Biochemist: Which surface does the binder cover? The target is a DUF1830 domain-containing protein from an unclassified Synechococcus, and the binder is a nanobody, numbered sequentially along its chain.

Target: MECVYHNDTDRMVIVKCVGQDQFYREKVVLPTELFWFEAPENARLEIWRMSLQGQMLQVRADVKEYATQDEPAEETLGAC

Starting nanobody: QVQLVESGGGLVQAGDSLRLSCAASGRPVSDYDMGWFRQALGKEREFVAVIFKSSGSTYYTDSVKGRFTISRDNAKNTVYLQMNSLKPEDTAVYYCARFDFTPTRSGGSSISRIYWGQGTQVTVSS

Co-folded model of the target and the binder:
């Protein structure tokens, strides 16, 4: 499953993707940068920020929130 | 209806340069994030480069950084990929893509929908 995280904030984050069978990927993502990665569908994505105390977990999410979707499933015609 | 038409591919030798073009119909390319992807035979499609709509800033995959340059010409509604110092491992079908980065509920942004072009073959022989 192809995923992308885009840091649209003005602060550095550390993005970690953790899955079964010791699947692990991480990247320091500066403002405006991207992290393109493949992940198992059941993996979790963690967003960490730096503080005076070190790395602080901010969010844990289902990696599917960051999965790319190819073209639209339909619909229809839409429109015009 | 949106259409993306790539051109400029071909057979070249290692060390050569090539410029790919992506002509868009419909809305201006400056209204969207635009990018290039490639797919080598028997491999998954991979990201190559993106030019962001808001700032015009660019981002490249590590294997092409310093050799490839993405740009756009709003008057011609066209996006380019200048490929220098080509290597045999750059051999692939190159796809232009149009997309939007959409904020996620958990932070940052992701791509919700991608519109793909038809692809153009680039072959680099040694």
């Amino acid at each position: 499953m192809e995923c992308v995280y885009h840091n649209d904030t003005d602060r550095m984050v550390i993005v970690k993707c953790v899955g079964q069978d010791q699947f692990y990927r991480e990247k320091v993502v500066l403002p405006t940068e991207l992290f393109w990665f493949e992940a198992p569908e059941n993996a979790r994505l963690e967003i960490w920020r730096m503080s005076l105390q070190g790395q602080m977990l901010q969010v844990r999410a289902d990696v599917k929130e960051y999965a790319t979707q190819d073209e639209p499933a339909e619909e229809t015609l839409g429109a015009c | 209806q949106v259409q993306l038409v790539e051109s400029g591919g071909g057979l070249v030798q290692a060390g050569d340069s090539l410029r790919l073009s992506c002509a868009a119909s419909g809305r201006p390319v400056s209204d969207y994030d635009m990018g290039w992807f490639r797919q080598a035979l028997g491999k998954e499609r991979e990201f190559v480069a993106v030019i962001f709509k808001s700032s015009g800033s660019t981002y490249y995959t590590d294997s092409v950084k310093g050799r490839f340059t993405i740009s756009r010409d709003n008057a011609k509604n066209t996006v380019y990929l200048q490929m220098n110092s080509l290597k045999p491992e750059d051999t692939a079908v190159y796809y232009c893509a149009r997309f939007d980065f959409t904020p996620t509920r958990s932070g940052g942004s992701s791509i919700s929908r991608i519109y793909w072009g038809q692809g153009t073959q680039v072959t680099v022989s040694s």

Structural biologist: It covers a strand surface bearing the target's V4, H6, L34 and W36, plus the acidic stretch from E65 to E71. The nanobody's framework residues F37 and F47 rest on W36, CDR2 meets H6, E33 and L34, and CDR3 runs across H6 and V4 and along the acidic stretch. All the structures and binding verdicts here come from computation, not experiment.

Biochemist: Each design swaps nanobody residues in the baseline, the best design so far. Does S106A, in CDR3, improve predicted binding, or is it a liability?

Structural biologist: Neither; it's neutral, and the baseline stays. Serine hydrogen-bonds to the target's E65 through both side chain and backbone, whereas alanine packs against the target's V59 and Y66. That packing, with a new salt bridge from nanobody R98 to target E71 and a backbone bond from R113 to Q69, may offset the loss.

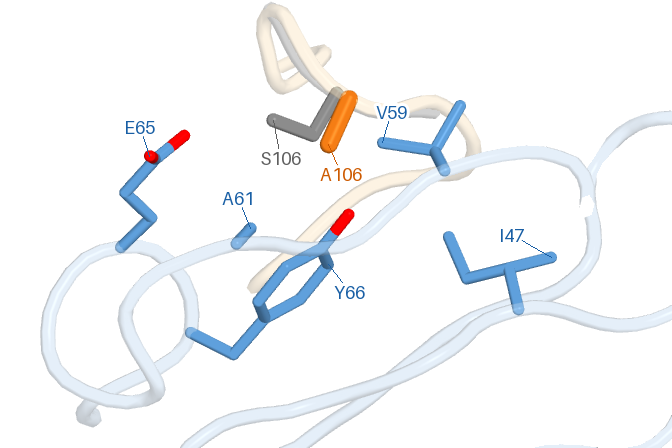
S106A near target V59, E65 and Y66, with the old side chain gray, the new one orange and target residues blue. In every panel, a dashed line is a polar contact in that particular model; the text goes by what most predictions agree on, which may be fewer bonds.

Biochemist: Rate S110D with I111F as positive, negative or null for predicted affinity.

Structural biologist: Strongly negative, most likely, with no reliable docking. In the baseline, S110 hydrogen-bonds to the target backbone at V4 and Y66, while I111 packs against V4 and W36. Aspartate may be unwelcome near so many acids, or phenylalanine too bulky; the pair doesn't tell us which.

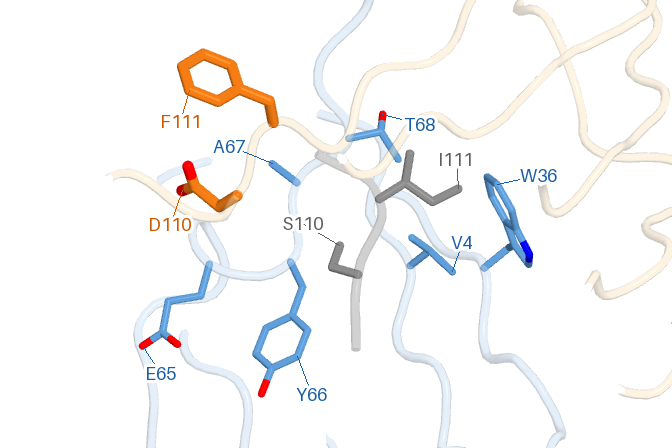
S110D and I111F laid onto the baseline pose, near target V4, W36 and Y66.

Biochemist: Does S106R with I111N leave predicted binding intact?

Structural biologist: No, it impairs it severely, and the binding mode becomes uncertain. Arginine might complement the target's E65, but it is much longer than the serine bonded there. Asparagine puts a polar amide where isoleucine covers the target's hydrophobic V4 and W36. Either could be responsible.

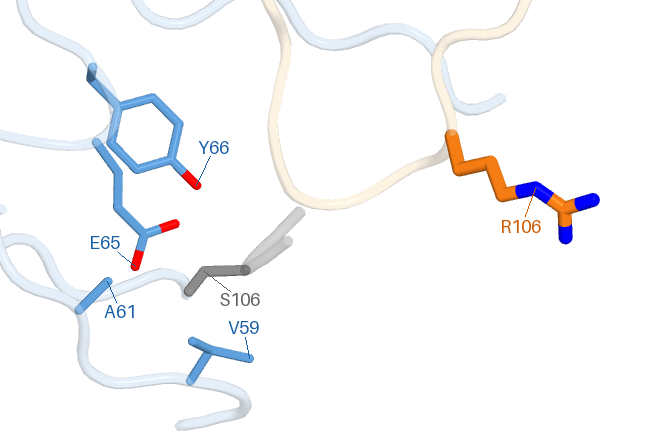
S106R laid onto the baseline pose, near target V59, E65 and Y66.

Biochemist: Does G108Y gain or lose affinity compared with the baseline?

Structural biologist: It's predicted to lose a great deal, with no dependable placement. This CDR3 glycine only grazes the target's Y5, H6 and D8, so I infer that its value lies in taking up little room or letting the loop turn.

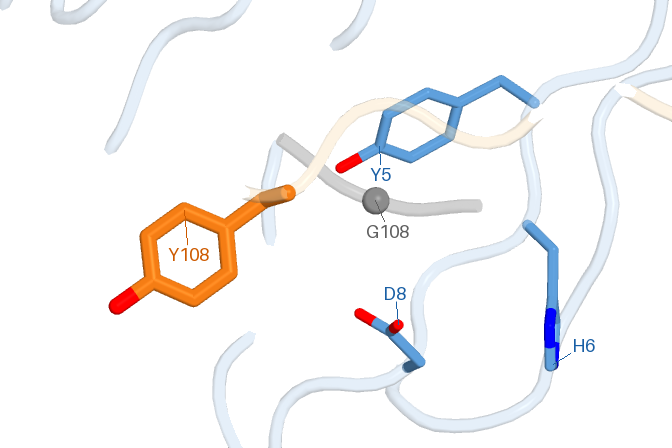
G108Y laid onto the baseline pose, near target Y5, H6 and D8.

Biochemist: Is the design with S106G and S112K worse at binding than the baseline?

Structural biologist: Yes, it's predicted to be worse, and its position on the target is unclear. Glycine removes the hydroxyl that bonds to the target's E65, though alanine does too without harm. Added flexibility might matter, or the long lysine replacing a serine that just brushes the target's Q69.

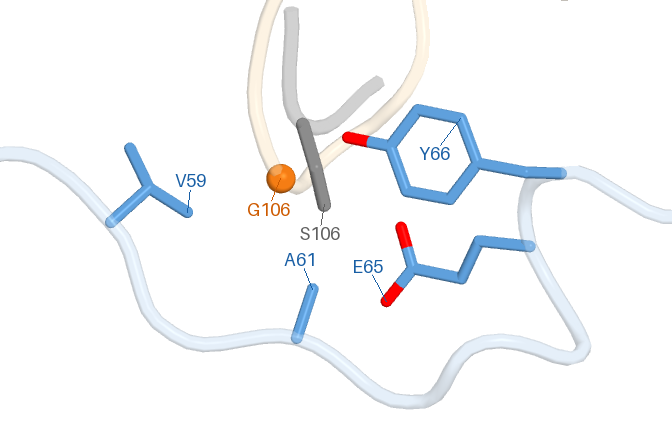
S106G near target V59, E65 and Y66.

Biochemist: Is R113F an improvement or a liability?

Structural biologist: It improves predicted binding and becomes the baseline. Arginine hardly reaches the target's Q69, whereas phenylalanine packs against Q69 and E71, and the neighboring nanobody S112 gains a backbone bond to Q69. Even polar side chains have carbon stems, which probably give the ring a surface to lie on.

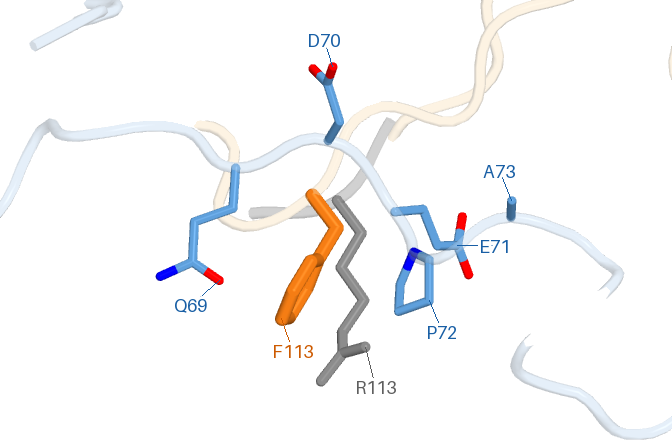
R113F beside target Q69, D70 and E71.

Biochemist: How would you rate S110Y with Y115R for predicted affinity?

Structural biologist: Negative, most likely. Y110 packs against the target's E65 and Y66 but gives up serine's bonds to the target backbone. R115 keeps tyrosine's contact with target E71 and adds a salt bridge to it. Elsewhere, nanobody S106 loses its backbone bond to E65, and nanobody D62 comes close to the like-charged target E33.

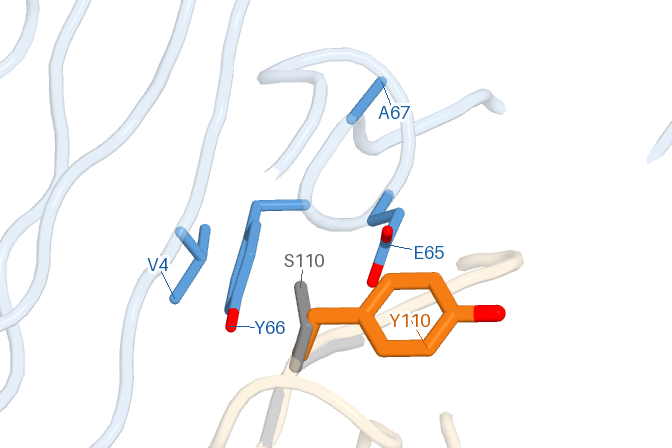
S110Y near target V4, E65 and Y66.

Biochemist: Does S110Y alone leave binding intact?

Structural biologist: No, it impairs modelled binding too, so Y115R isn't needed to explain that drop. Tyrosine still rests on the target's Y66, and nanobody I111 picks up contact with T68, but serine's hydrogen bonds and the S106 backbone bond to E65 disappear again. A small hydroxyl seems to suit this spot better than a ring.

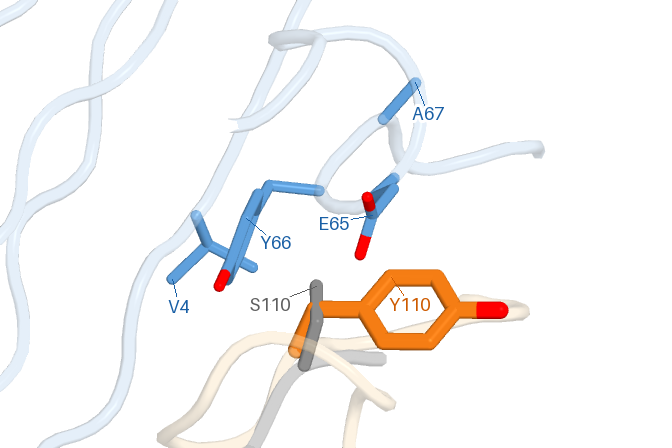
S110Y as a single swap, near target V4, Y66 and A67.

Biochemist: Does T104F gain or lose affinity against the baseline?

Structural biologist: It loses heavily in the prediction, and no convincing complex emerges. This CDR3 threonine both packs against the target's Y66 and hydrogen-bonds to it. Phenylalanine cannot make that bond and may also crowd the site.

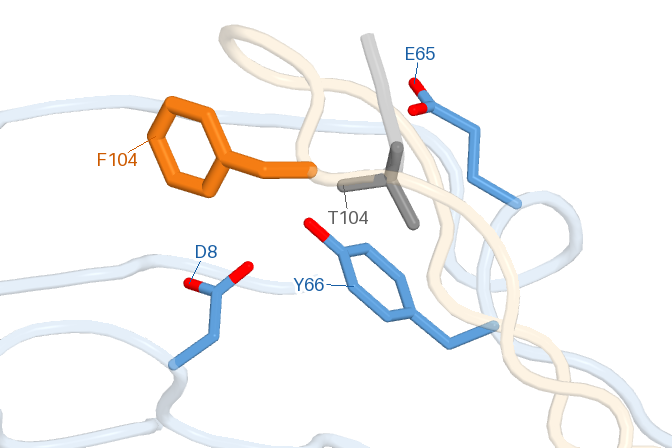
T104F laid onto the baseline pose, near target D8, E65 and Y66.

Biochemist: Is the design with F52Y and S112T worse than the baseline?

Structural biologist: No, it's predicted to bind far better, and both swaps carry forward. In CDR2, Y52 keeps the ring's contact with the target's H6 and adds a hydrogen bond to the backbone of T32. T112 only skims target Q69, losing serine's backbone bond.

The wider interface shifts too. Nanobody R45 and R105 form salt bridges with target E2 and E65, respectively, while S110 loses its bond to V4. F113 now packs against the target's W36 and T68 and pairs its backbone with Q69 and E71. The added hydroxyl is an appealing explanation, but neither swap is tested alone.

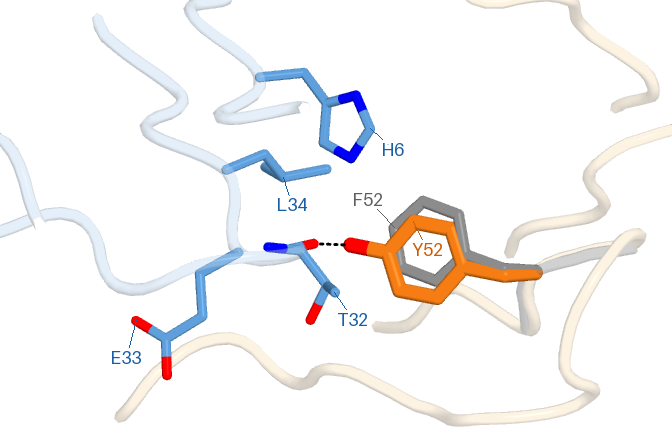
F52Y near target H6, T32 and L34, with the old binder laid onto the new pose.

Biochemist: Does G108K with S109N help or hurt?

Structural biologist: It's a major predicted liability, leaving no trustworthy pose. Baseline S109 pairs its backbone with the target's H6 and hydrogen-bonds to D8. Lysine might favor that acid, but both swaps add bulk where the loop runs close to the target, and losing G108 has already proved costly in the models.

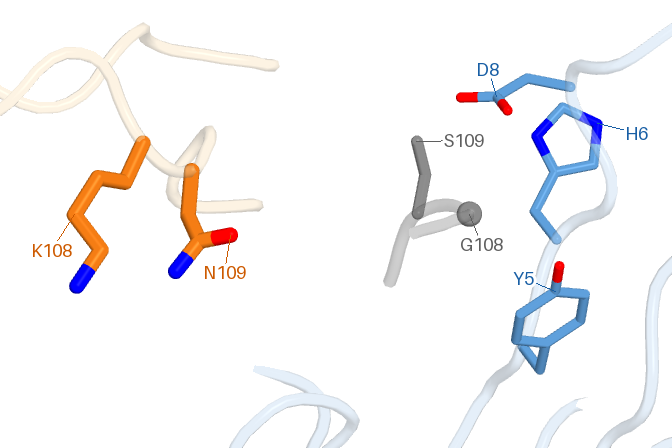
G108K and S109N laid onto the baseline pose, near target Y5, H6 and D8.

Biochemist: Rate F113H for predicted affinity.

Structural biologist: Negative, most likely. Histidine touches and hydrogen-bonds to the target's E71 and keeps the backbone bond to Q69, but loses phenylalanine's packing against W36 and T68. Nanobody I114 now pairs with the backbone at Q69 and E71, and Y59 loses its bond to target L34. The more hydrophobic ring apparently seats this segment better.

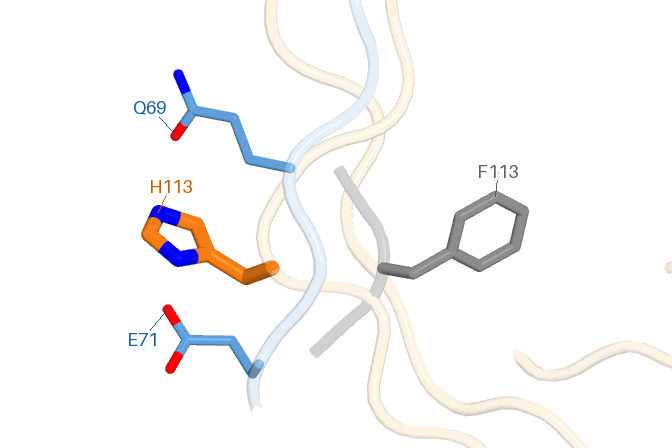
F113H near target Q69 and E71, with the old binder laid onto the new pose.

Biochemist: Does binding survive S106W with S110A?

Structural biologist: No, it's predicted to suffer badly, and the docking is unreliable. Tryptophan replaces the small serine bonded to the target's E65, while alanine removes the hydroxyl that now bonds to the target backbone at Y66 and A67. Crowding, lost bonds or both could explain it.

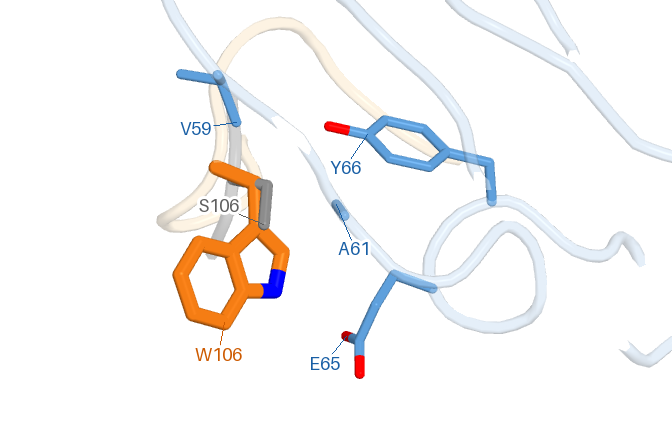
S106W near target V59, E65 and Y66.

Biochemist: Does I114S with Y115R gain or lose affinity?

Structural biologist: It gains predicted affinity, making this the new baseline. At the end of CDR3, I114 scarcely meets the target's E71, and Y115 has no consistent partner. Now S114 and T112 both lie against E71, while R115 packs against target E74 and forms a salt bridge with E75. A positive charge plausibly suits that acidic helix, though the serine may contribute too.

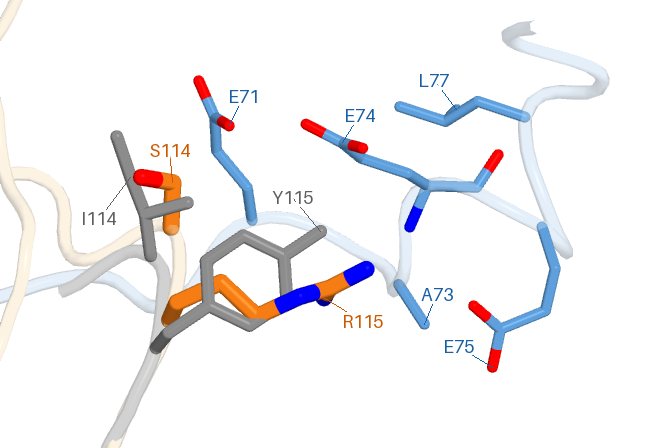
I114S and Y115R near target E71, E74 and E75.

Biochemist: Is the design with T112S and S114I worse than that baseline?

Structural biologist: Yes, far worse by prediction, although both swaps restore starting residues. S112 trades threonine's packing on the target's Q69 and E71 for a backbone bond to Q69. I114 takes up the contacts F113 makes in the baseline, packing against W36 and T68 and pairing with Q69 and E71. Nanobody R45 loses its bonds to target E2 and W36. The loop seems to slip by one residue at the framework's expense, so 112 and 114 may help set its alignment.

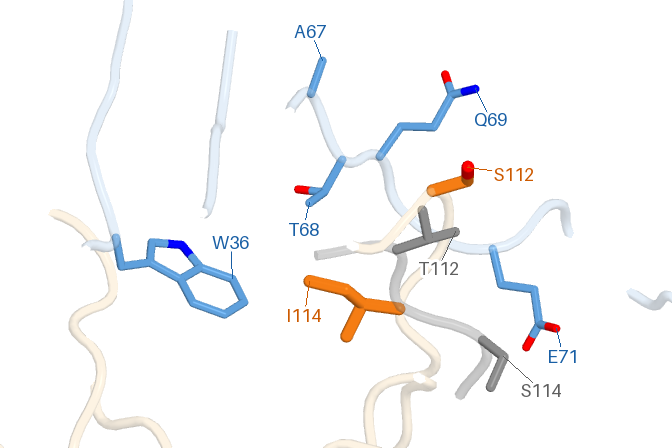
T112S and S114I near target W36, T68, Q69 and E71, with the old binder laid onto the new pose.

Biochemist: Is R27E with T112R an improvement or a liability?

Structural biologist: It's a large liability in the model. Nanobody position 27, in CDR1, has no lasting target contact with either side chain, and R112 packs against target Q69 and E71 as threonine does. Farther away, nanobody R45 loses its backbone bond to W36, and nanobody D62 loses a salt bridge to the target's K27. The local contacts don't explain so large a drop.

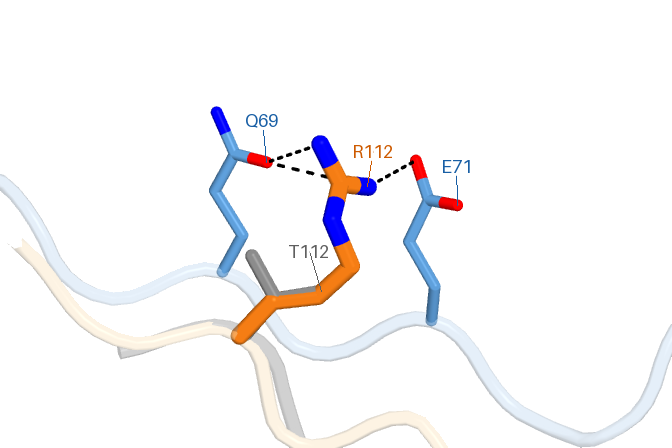
T112R beside target Q69 and E71.

Biochemist: What's your rating for R27H with S109L?

Structural biologist: Strongly negative for predicted affinity, with no well-defined complex. Leucine cannot reproduce serine's hydrogen bond to the target's D8, and its bulk may disturb the backbone pairing with H6. That makes it the likelier cause, but an indirect effect of changing R27 remains possible.

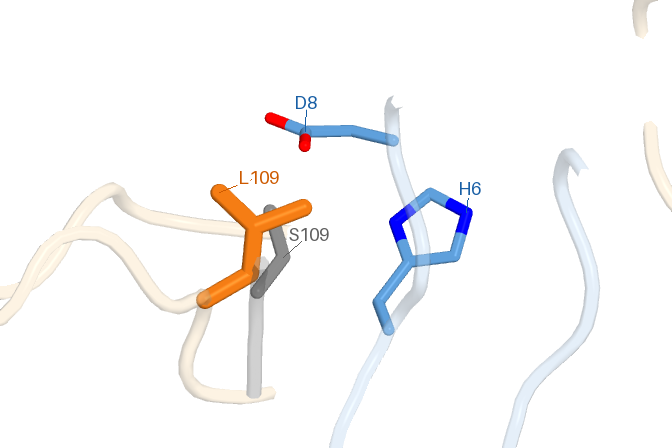
S109L near target H6 and D8.

Biochemist: Does Y52W with I111K leave binding intact?

Structural biologist: No, predicted binding falls sharply, and the pose is in doubt. Tryptophan lacks the hydroxyl that reaches the target's T32 backbone. Lysine puts a charge where isoleucine packs against target V4 and pairs its backbone with Q69. Either change could be damaging.

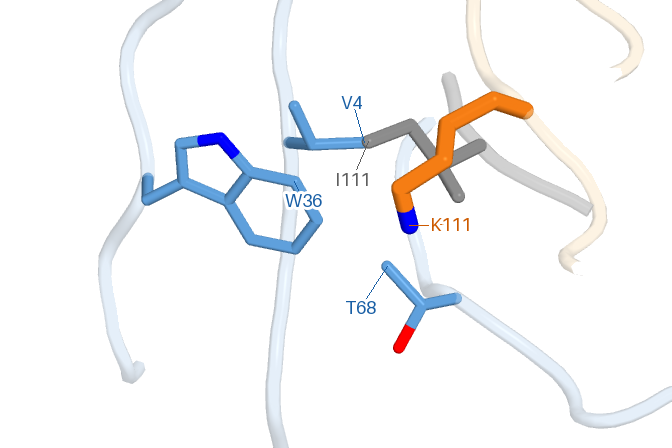
I111K near target V4, W36 and T68.

Biochemist: Does G107E gain or lose affinity?

Structural biologist: It's expected to lose a lot. Glutamate keeps glycine's backbone bond to the target's Y66 and adds packing against I47 and V59, but those are hydrophobic neighbors for a charge. Nanobody R105 also loses its salt bridge to target E65, and R45 its backbone bond to W36. The added packing probably cannot pay for the misplaced acid.

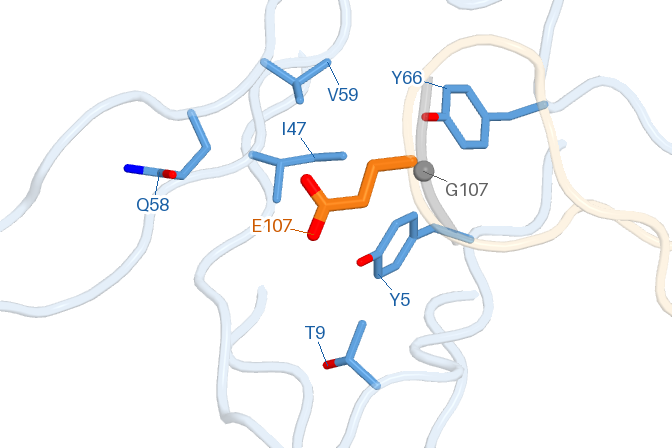
G107E near target I47, V59 and Y66.

Biochemist: Which design comes out best overall?

Structural biologist: The one carrying F52Y, S112T, R113F, I114S and Y115R. It has a confidently modelled interface and is predicted to bind far better than the start.

Its sequence: QVQLVESGGGLVQAGDSLRLSCAASGRPVSDYDMGWFRQALGKEREFVAVIYKSSGSTYYTDSVKGRFTISRDNAKNTVYLQMNSLKPEDTAVYYCARFDFTPTRSGGSSITFSRWGQGTQVTVSS

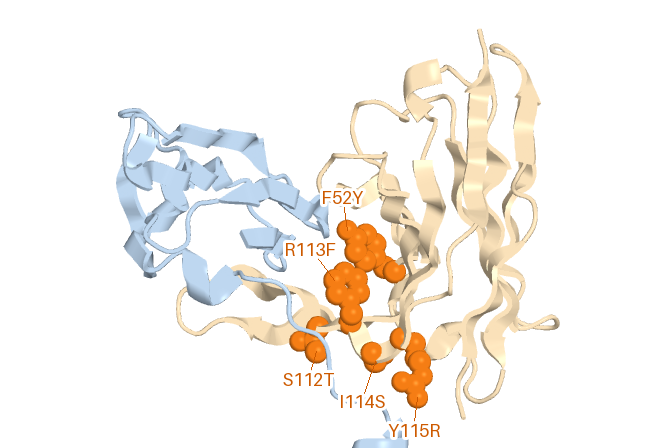
The final complex, with the target pale blue, the nanobody pale orange and side chains that differ from the start as orange spheres.

Biochemist: So what does this target want from a binder?

Structural biologist: The predictions favor hydrophobic cover for the target's V4, H6, L34 and W36, supplied by nanobody F37, F47, Y59, F101, I111 and F113. They also favor small residues through the middle of CDR3: threonine at 104 against target Y66, serine or alanine at 106, glycines at 107 and 108, and serines at 109 and 110 for hydrogen bonds to D8 and the target backbone.

Around that core, the best model has tyrosine at 52 reaching the target's T32 backbone, and arginines at 45, 105 and 115 meeting target E2, E65 and E75. Threonine at 112 and serine at 114 flank F113, whose backbone pairs with target Q69 and E71. The swaps at 52, 112, 114 and 115 come in pairs, so their individual worth is uncertain.

The predictions argue against bulky side chains at 104, 108 and 110, an acid at 107 and histidine at 113. Less directly, they disfavor enlarging 106 or 109, replacing isoleucine at 111, or restoring S112 and I114 together. Although this surface is acidic, positive charge seems useful only where it can reach a partner without disturbing the loop.